# Fitting a nanobody to a bacterial WYL domain-containing protein

How does a binder grip a surface made mostly of loop, where greasy side chains, charges and backbone groups lie side by side? Covering the greasy parts is generally favorable, but polar groups stripped of water need new partners. This site on a bacterial WYL domain-containing protein poses that problem.

Target sequence: MANHYEIFISAIHGMKQVKITFDSKEKGIIERICIPFDFGQSRRYKDGLDRFHFYDLDSPDGKHNLSILPEQLHGLEIIEIPFEPKDYVNWTPNWIVVRDWGLYS

Starting nanobody: QLQLQESGPGLVKPSETLSLTCTVSGGSVSSRYTAWGWIRQPPGKGLEWIGHIFPSGSTKYEPSLENRVTISVDTSKNQFSLKLSSVTAADTAVYYCARLLTRGYFDHRGQGTLVTVSS

Structure prediction before any mutation:
Amino acid sequence: MANHYEIFISAIHGMKQVKITFDSKEKGIIERICIPFDFGQSRRYKDGLDRFHFYDLDSPDGKHNLSILPEQLHGLEIIEIPFEPKDYVNWTPNWIVVRDWGLYS
Amino acid sequence: QLQLQESGPGLVKPSETLSLTCTVSGGSVSSRYTAWGWIRQPPGKGLEWIGHIFPSGSTKYEPSLENRVTISVDTSKNQFSLKLSSVTAADTAVYYCARLLTRGYFDHRGQGTLVTVSS
Repeated sequence: MANHYEIFISAIHGMKQVKITFDSKEKGIIERICIPFDFGQSRRYKDGLDRFHFYDLDSPDGKHNLSILPEQLHGLEIIEIPFEPKDYVNWTPNWIVVRDWGLYS
Repeated sequence: QLQLQESGPGLVKPSETLSLTCTVSGGSVSSRYTAWGWIRQPPGKGLEWIGHIFPSGSTKYEPSLENRVTISVDTSKNQFSLKLSSVTAADTAVYYCARLLTRGYFDHRGQGTLVTVSS
């Protein structure tokens, strides 16, 4: 089976939404529908650990940035629903994972 | 099996343009979602990412080089290329073409070609 990293990269390249199942420290195991953004070290967490970074479409409080450690991620499925990078990226990105997102690469 | 091979002059004069070509075999330069990149290793230094291009024509370049670098694809020859203008001795390096997964990681690369900038 493809590991979570390979599925995540495929979703980035295909511009597809994903459903994730992960261990939230506050809420236990939960599911979210997300836009996959990147994999790498977080600017927010100073521990040097790589995380999956998402835009959380299901965010209940409007905080869309979701960054989770690989060990927190229990499931990752590609949903065959496309997204447009222009709707979610309003800055000049500096992605770790290379991708062809046109102006937002 | 995918193979990449660099070609081009090994000696370039200062202020001129360094021009290299990468020939892709065992795969297509038009392969969807593939980043084709150039990296270099100056003498005594680590690897430096120069930039990459996707089959769509979308490019990204190292910011310190971006006003001197052009990467392009020639689908008819199954090749991609590097042009680096206004070279100086600081551009002397072994140049590699590669299939990139991240800026710092590639799963295939050529053997490399030394380019010396000298009068």

All structures and affinity judgments here are computed, and none has been checked by experiment. Mutations always refer to the nanobody, whose binding loops are CDR1, CDR2 and CDR3. Each candidate is built on and compared with the baseline, the best design so far.

## Candidate 1: Phe54His/Ser56Arg

Problem: Does CDR2 benefit from a more polar ring and an added positive charge?

Solution: Predicted affinity is lower. Neither the starting design nor this candidate has a reliable modelled pose, so contacts cannot tell us why.

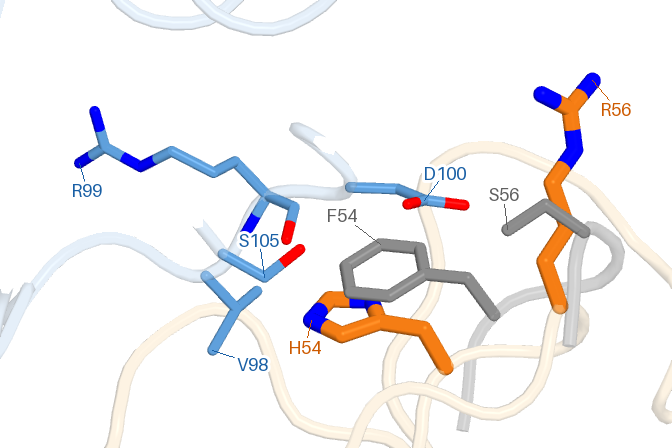
Phe54His/Ser56Arg with target Val98, Arg99 and Asp100, showing old side chains in gray, new ones in orange and target residues in blue. Dashes in these pictures mark polar contacts in a single prediction; the description keeps to bonds found in a majority of the models.

## Candidate 2: Ser56Arg/Lys60Ile

Problem: What if CDR2 gains that arginine while trading its lysine for a hydrophobic residue?

Solution: The pair is expected to reduce affinity. The pose remains uncertain, and neither mutation can be blamed alone.

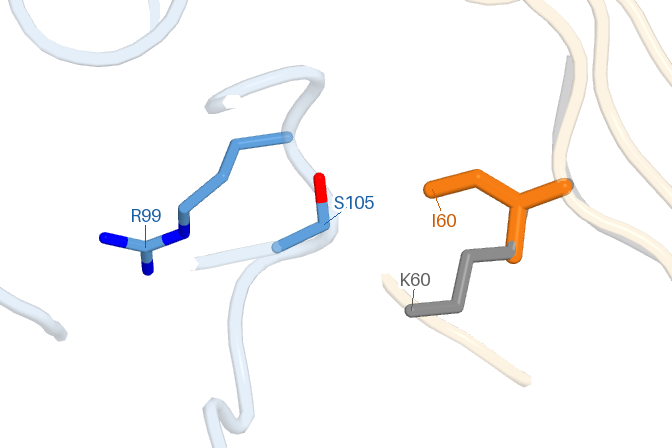
Lys60Ile with target Arg99 and Ser105, the old binder superimposed on the new pose.

## Candidate 3: Thr102Tyr

Problem: How does CDR3 respond when a compact threonine becomes aromatic?

Solution: Modelled affinity falls. Tyrosine keeps a hydroxyl and adds bulk, but no dependable pose emerges.

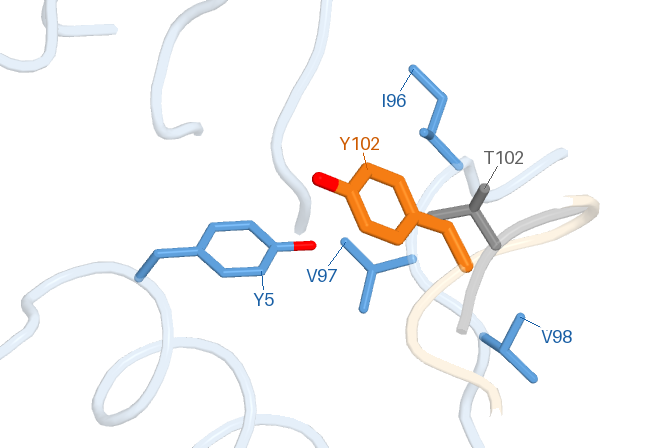
Thr102Tyr with target Tyr5, Ile96, Val97 and Val98.

## Candidate 4: Arg103Gln

Problem: What follows from neutralizing this CDR3 arginine?

Solution: Expected affinity is lower. Glutamine can still form hydrogen bonds, but the placement is too uncertain to identify partners.

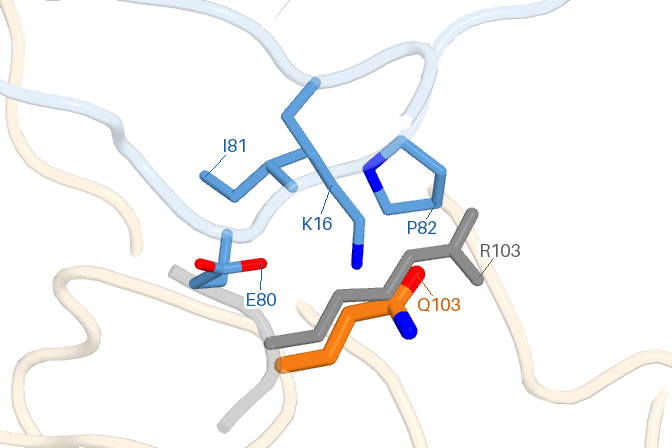
Arg103Gln with target Lys16, Glu80 and Ile81, the old binder superimposed on the new pose.

## Candidate 5: Arg103Asp

Problem: And if the charge is reversed?

Solution: This too is expected to reduce affinity. Both replacements shorten the side chain and remove its positive charge, so either property might matter; no trustworthy pose settles it.

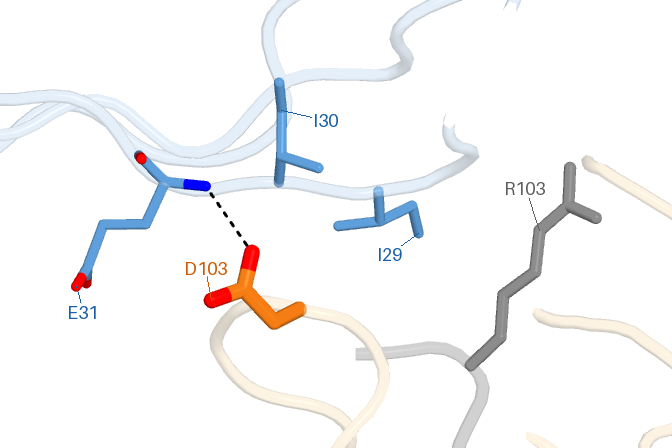
Arg103Asp with target Ile29, Ile30 and Glu31, the old binder superimposed on the new pose.

## Candidate 6: His52Phe/Thr102Phe

Problem: What do nonpolar rings in both CDR2 and CDR3 do?

Solution: Together they lower predicted affinity. The binding geometry stays unresolved, and their effects cannot be separated here.

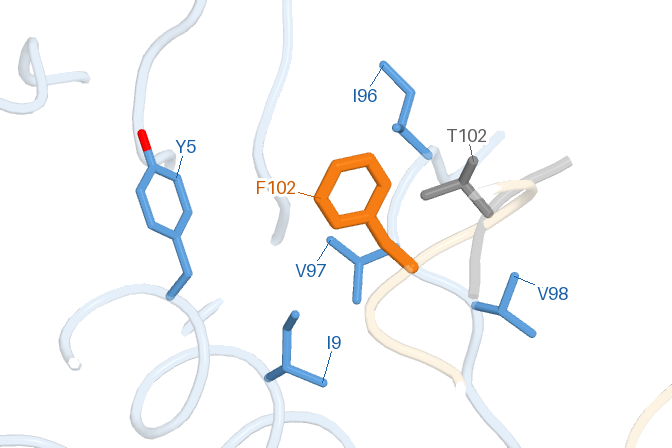
Thr102Phe with target Tyr5, Ile9, Ile96 and Val97.

## Candidate 7: Leu101Tyr

Problem: Does this CDR3 position prefer an aromatic side chain to an aliphatic one?

Solution: Computed affinity is lower with tyrosine. Again there are no credible contacts to interpret, and the starting design remains the baseline.

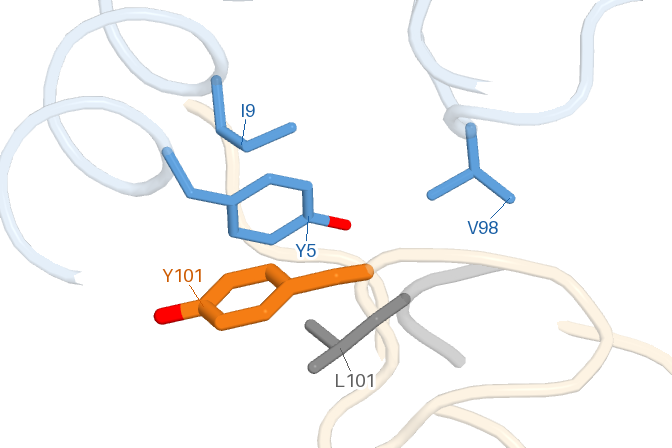
Leu101Tyr with target Tyr5, Ile9 and Val98.

## Candidate 8: Gly104Tyr

Problem: What happens when tyrosine replaces the CDR3 glycine instead?

Solution: The mutation is expected to enhance affinity greatly, and it enters the baseline. A credible pose appears, with Tyr104 resting against target Ile96. The ring plausibly covers this hydrophobic side chain, and losing a flexible glycine may also steady CDR3.

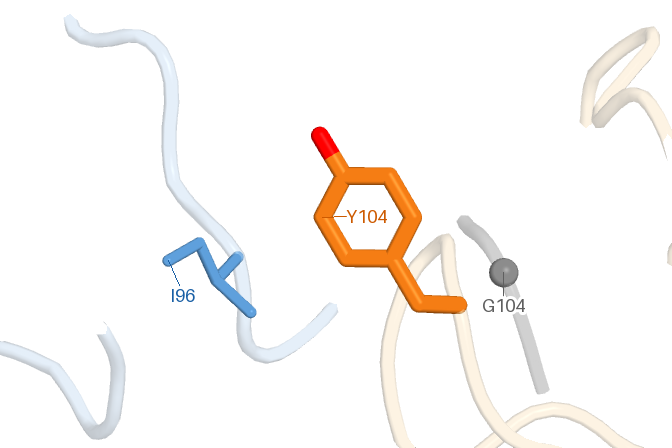
Gly104Tyr with target Ile96.

## Candidate 9: Phe54Tyr/Leu101Thr

Problem: How does the new baseline take added hydroxyls in CDR2 and CDR3?

Solution: Predicted affinity is far lower, and the pose becomes uncertain. In the baseline, Phe54 lies against target Val98, Arg99 and Asp100, while Leu101 hydrogen-bonds to target Val98, backbone to backbone. Either mutation could disturb this fit.

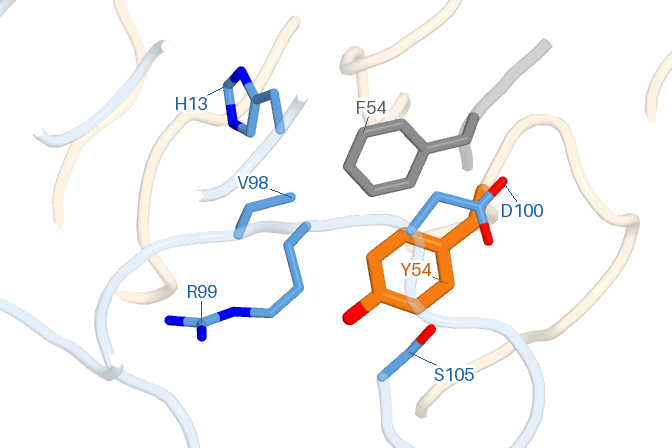
Phe54Tyr with target His13, Val98, Arg99 and Asp100.

## Candidate 10: Phe54Lys/Ser58Asn

Problem: Do a cation and an amide in CDR2 suit the nearby target Asp100?

Solution: Modelled affinity drops sharply, with no reliable pose. Ser58 only grazes target Asp100 and Ser105 in the baseline, so losing the Phe54 ring's packing seems the likelier cause, though this pair cannot prove it.

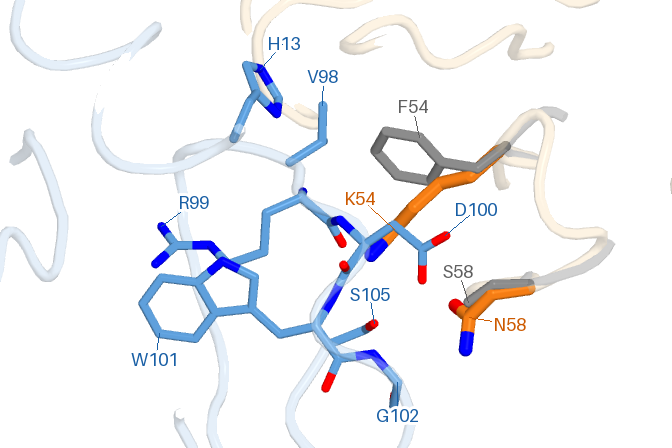
Phe54Lys/Ser58Asn with target Val98, Arg99, Asp100 and Ser105, the candidate superimposed on the earlier pose.

## Candidate 11: Thr102Phe

Problem: With Tyr104 present, what does another CDR3 ring contribute?

Solution: It is expected to reduce affinity severely. Thr102 nestles against target Ile96 and Val97, whereas the phenylalanine candidate cannot be placed with confidence. Even hydrophobic neighbors may leave too little room for a ring.

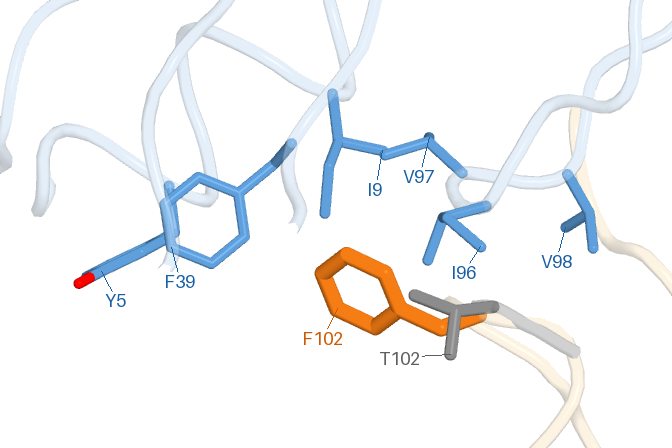
Thr102Phe with target Tyr5, Phe39, Ile96 and Val97.

## Candidate 12: Phe54His

Problem: What does this CDR2 ring swap do on its own?

Solution: Predicted affinity is much lower. Packing against target Val98, Arg99 and Asp100 gives way to an unresolved pose. Histidine is smaller and more polar, suggesting that this patch favors a broad nonpolar face.

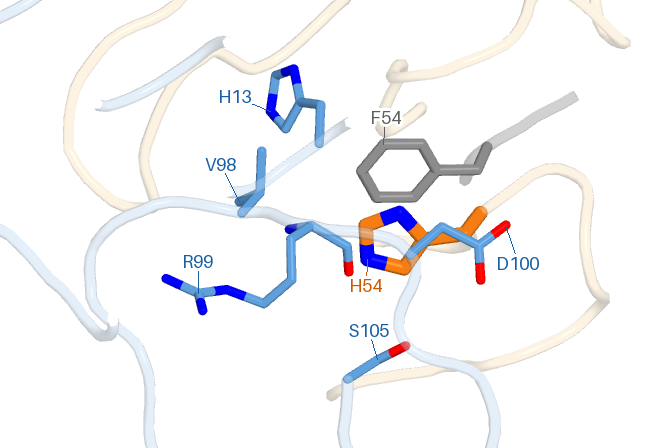
Phe54His with target His13, Val98, Arg99 and Asp100.

## Candidate 13: Lys60Ala/Arg103Tyr

Problem: Suppose CDR2 and CDR3 each give up a positive charge?

Solution: Expected affinity falls steeply, and the pose is no longer dependable. Baseline Lys60 hydrogen-bonds to the backbone of target Pro93 and Ser105. Arg103 bonds to target Asn94 and the Trp95 backbone, while its own backbone pairs with that of target Ile96. Losing either long hydrogen-bond donor could be responsible.

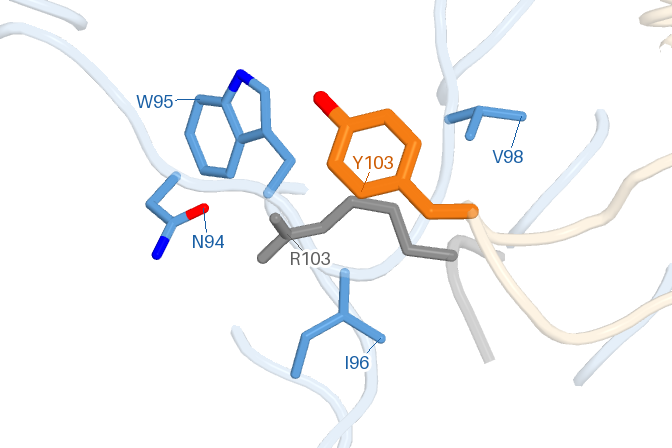
Arg103Tyr with target Asn94, Trp95 and Ile96.

## Candidate 14: Tyr33Phe/Thr102Ile

Problem: What comes of removing hydroxyls from CDR1 and CDR3 while roughly preserving shape?

Solution: Computed affinity is far lower, with no clear placement. In the baseline, Tyr33 leans on target His13, and Thr102 on target Ile96 and Val97. Neither shows a hydrogen bond to the target, so the contacts do not readily explain the loss.

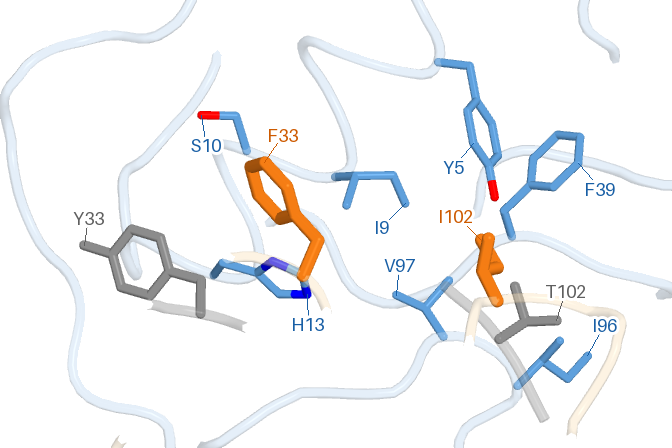
Tyr33Phe/Thr102Ile with target His13, Ile96 and Val97.

## Candidate 15: His52Phe

Problem: How does this CDR2 phenylalanine fare without Thr102Phe alongside?

Solution: Predicted affinity is higher, and Phe52 joins Tyr104 in the baseline. Both the old and new rings contact target Val98. The less polar one may suit valine better in this setting.

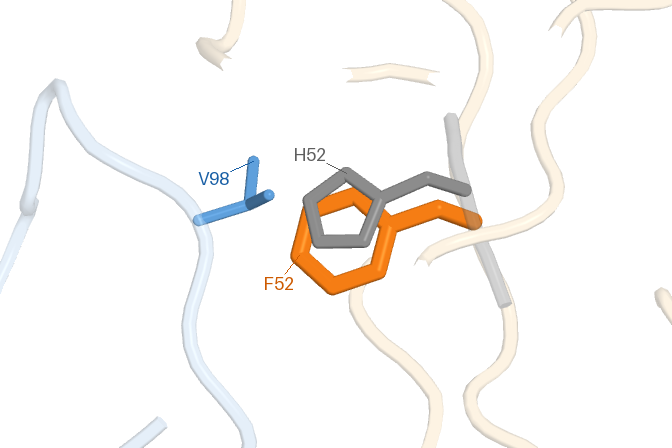
His52Phe with target Val98.

## Candidate 16: Ser58Ile

Problem: Which serves this CDR2 position better, a hydroxyl or a branched hydrocarbon?

Solution: Predicted affinity is essentially unchanged, so the baseline keeps serine. Ser58 now hydrogen-bonds to target Asp100, whereas isoleucine presses against target Asp100 and Gly102. The added packing may roughly repay the lost bond.

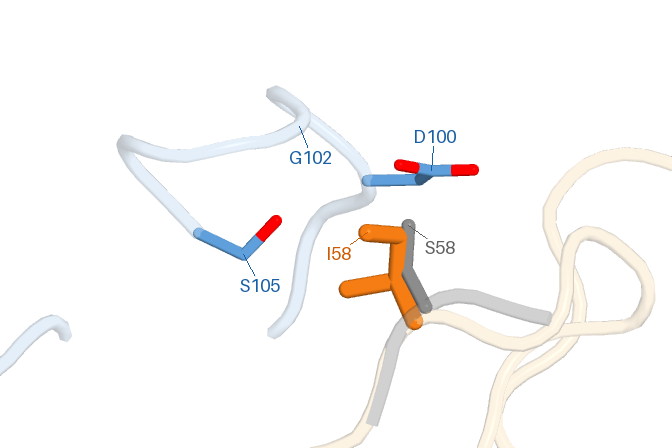
Ser58Ile with target Asp100, Gly102 and Ser105.

## Candidate 17: Lys60Thr

Problem: What if a short polar residue replaces the CDR2 lysine?

Solution: This is expected to reduce affinity greatly. Lysine hydrogen-bonds to the backbone of target Pro93 and Ser105 and lies against the latter; threonine merely brushes Ser105. It probably lacks the reach to bridge them.

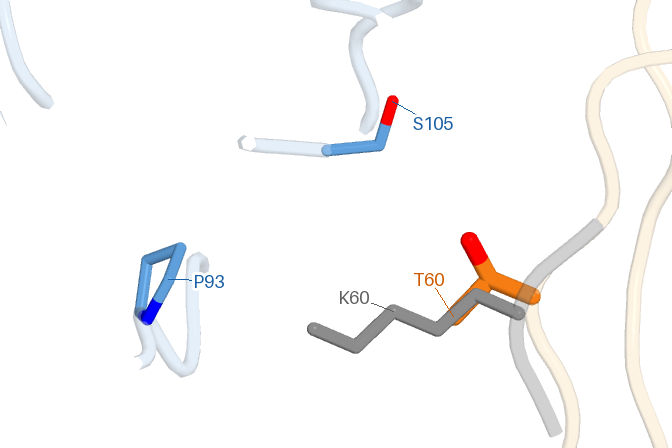
Lys60Thr with target Pro93 and Ser105.

## Candidate 18: Phe52His/Ser58Val

Problem: What happens when CDR2 regains histidine and takes on a valine?

Solution: Modelled affinity rises, and both mutations carry forward. Position 52 still touches target Val98, while Val58 replaces the hydrogen bond to target Asp100 with packing. This design differs from candidate 8 only by Ser58Val and ranks above it, so valine earns the credit when His52 is present. Whether histidine itself helps alongside valine is untested.

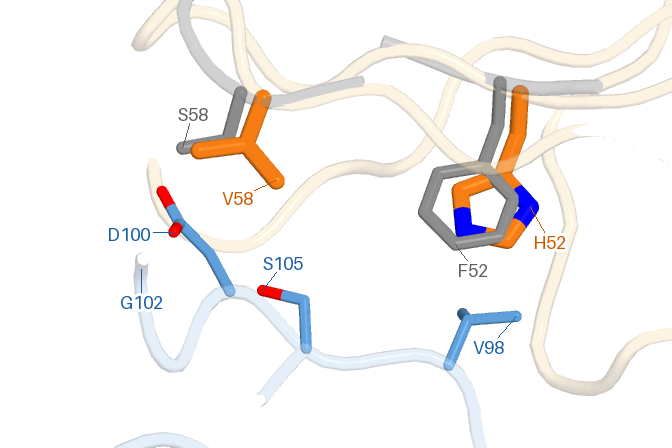
Phe52His/Ser58Val with target Val98, Asp100 and Gly102.

## Candidate 19: Tyr33His/Tyr104Leu

Problem: How do smaller replacements for these CDR1 and CDR3 tyrosines perform?

Solution: Predicted affinity is lower, and the baseline stands. His33 keeps the contact with target His13, but Leu104 loses target Ile96 and finds no stable partner. Hydrogen bonds from Lys60 and Arg103 to the target backbone, at Pro93 and Trp95 respectively, also disappear. Losing the Tyr104 ring may loosen the wider interface, although His33 could contribute.

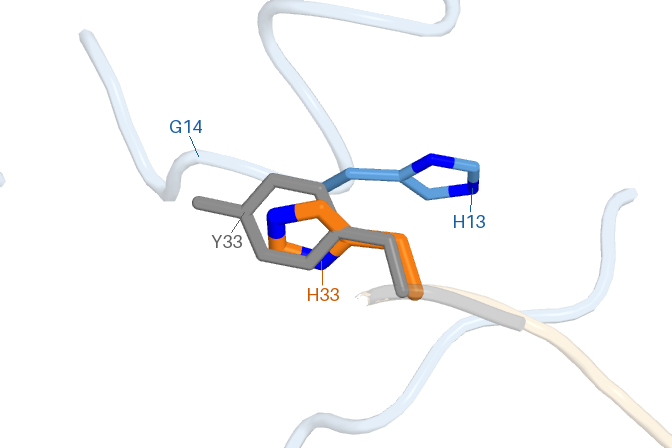
Tyr33His with target His13 and Gly14.

## What the target asks of a binder

The best design overall is candidate 18, which carries Ser58Val/Gly104Tyr relative to the start. Its predicted affinity is far higher than the starting design's, and its interface is modelled with moderate confidence.

Final nanobody: QLQLQESGPGLVKPSETLSLTCTVSGGSVSSRYTAWGWIRQPPGKGLEWIGHIFPSGVTKYEPSLENRVTISVDTSKNQFSLKLSSVTAADTAVYYCARLLTRYYFDHRGQGTLVTVSS

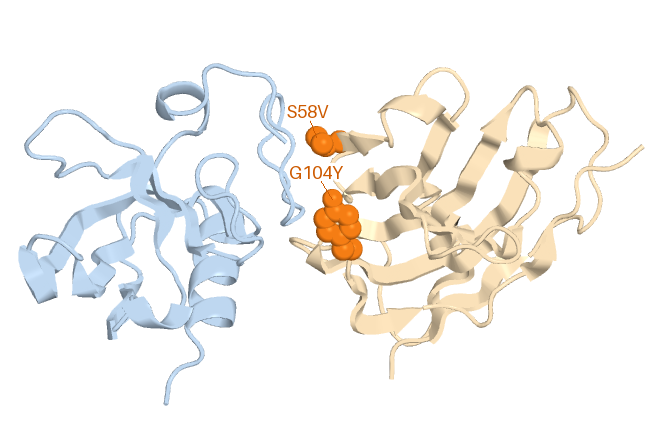
The final complex, with the target pale blue, the nanobody pale orange and the Ser58Val/Gly104Tyr side chains as orange spheres.

The predictions favor a binder that follows the target loop from Pro93 to Ser105, pairing with its backbone while covering its hydrophobic side chains. In CDR3, Leu101 and Arg103 supply the backbone pairing, compact Thr102 fits against target Ile96 and Val97, and a tyrosine at 104, lying on target Ile96, brings the largest predicted gain. Long hydrogen-bond donors, binder Lys60 and Arg103, reach further backbone groups.

In CDR2, the predictions favor phenylalanine at 54 and accept histidine or phenylalanine at 52, both positions meeting target Val98. Target Asp100 takes a hydrogen bond from binder Ser56 and packing from the small, branched Val58. CDR1 adds Tyr33 against target His13 and Ala35 against target Val98.

The same predictions argue against a ring at binder position 102, a polar replacement for Phe54 and a shortened side chain at 60. Added hydrophobic surface appears to pay only where its shape fits.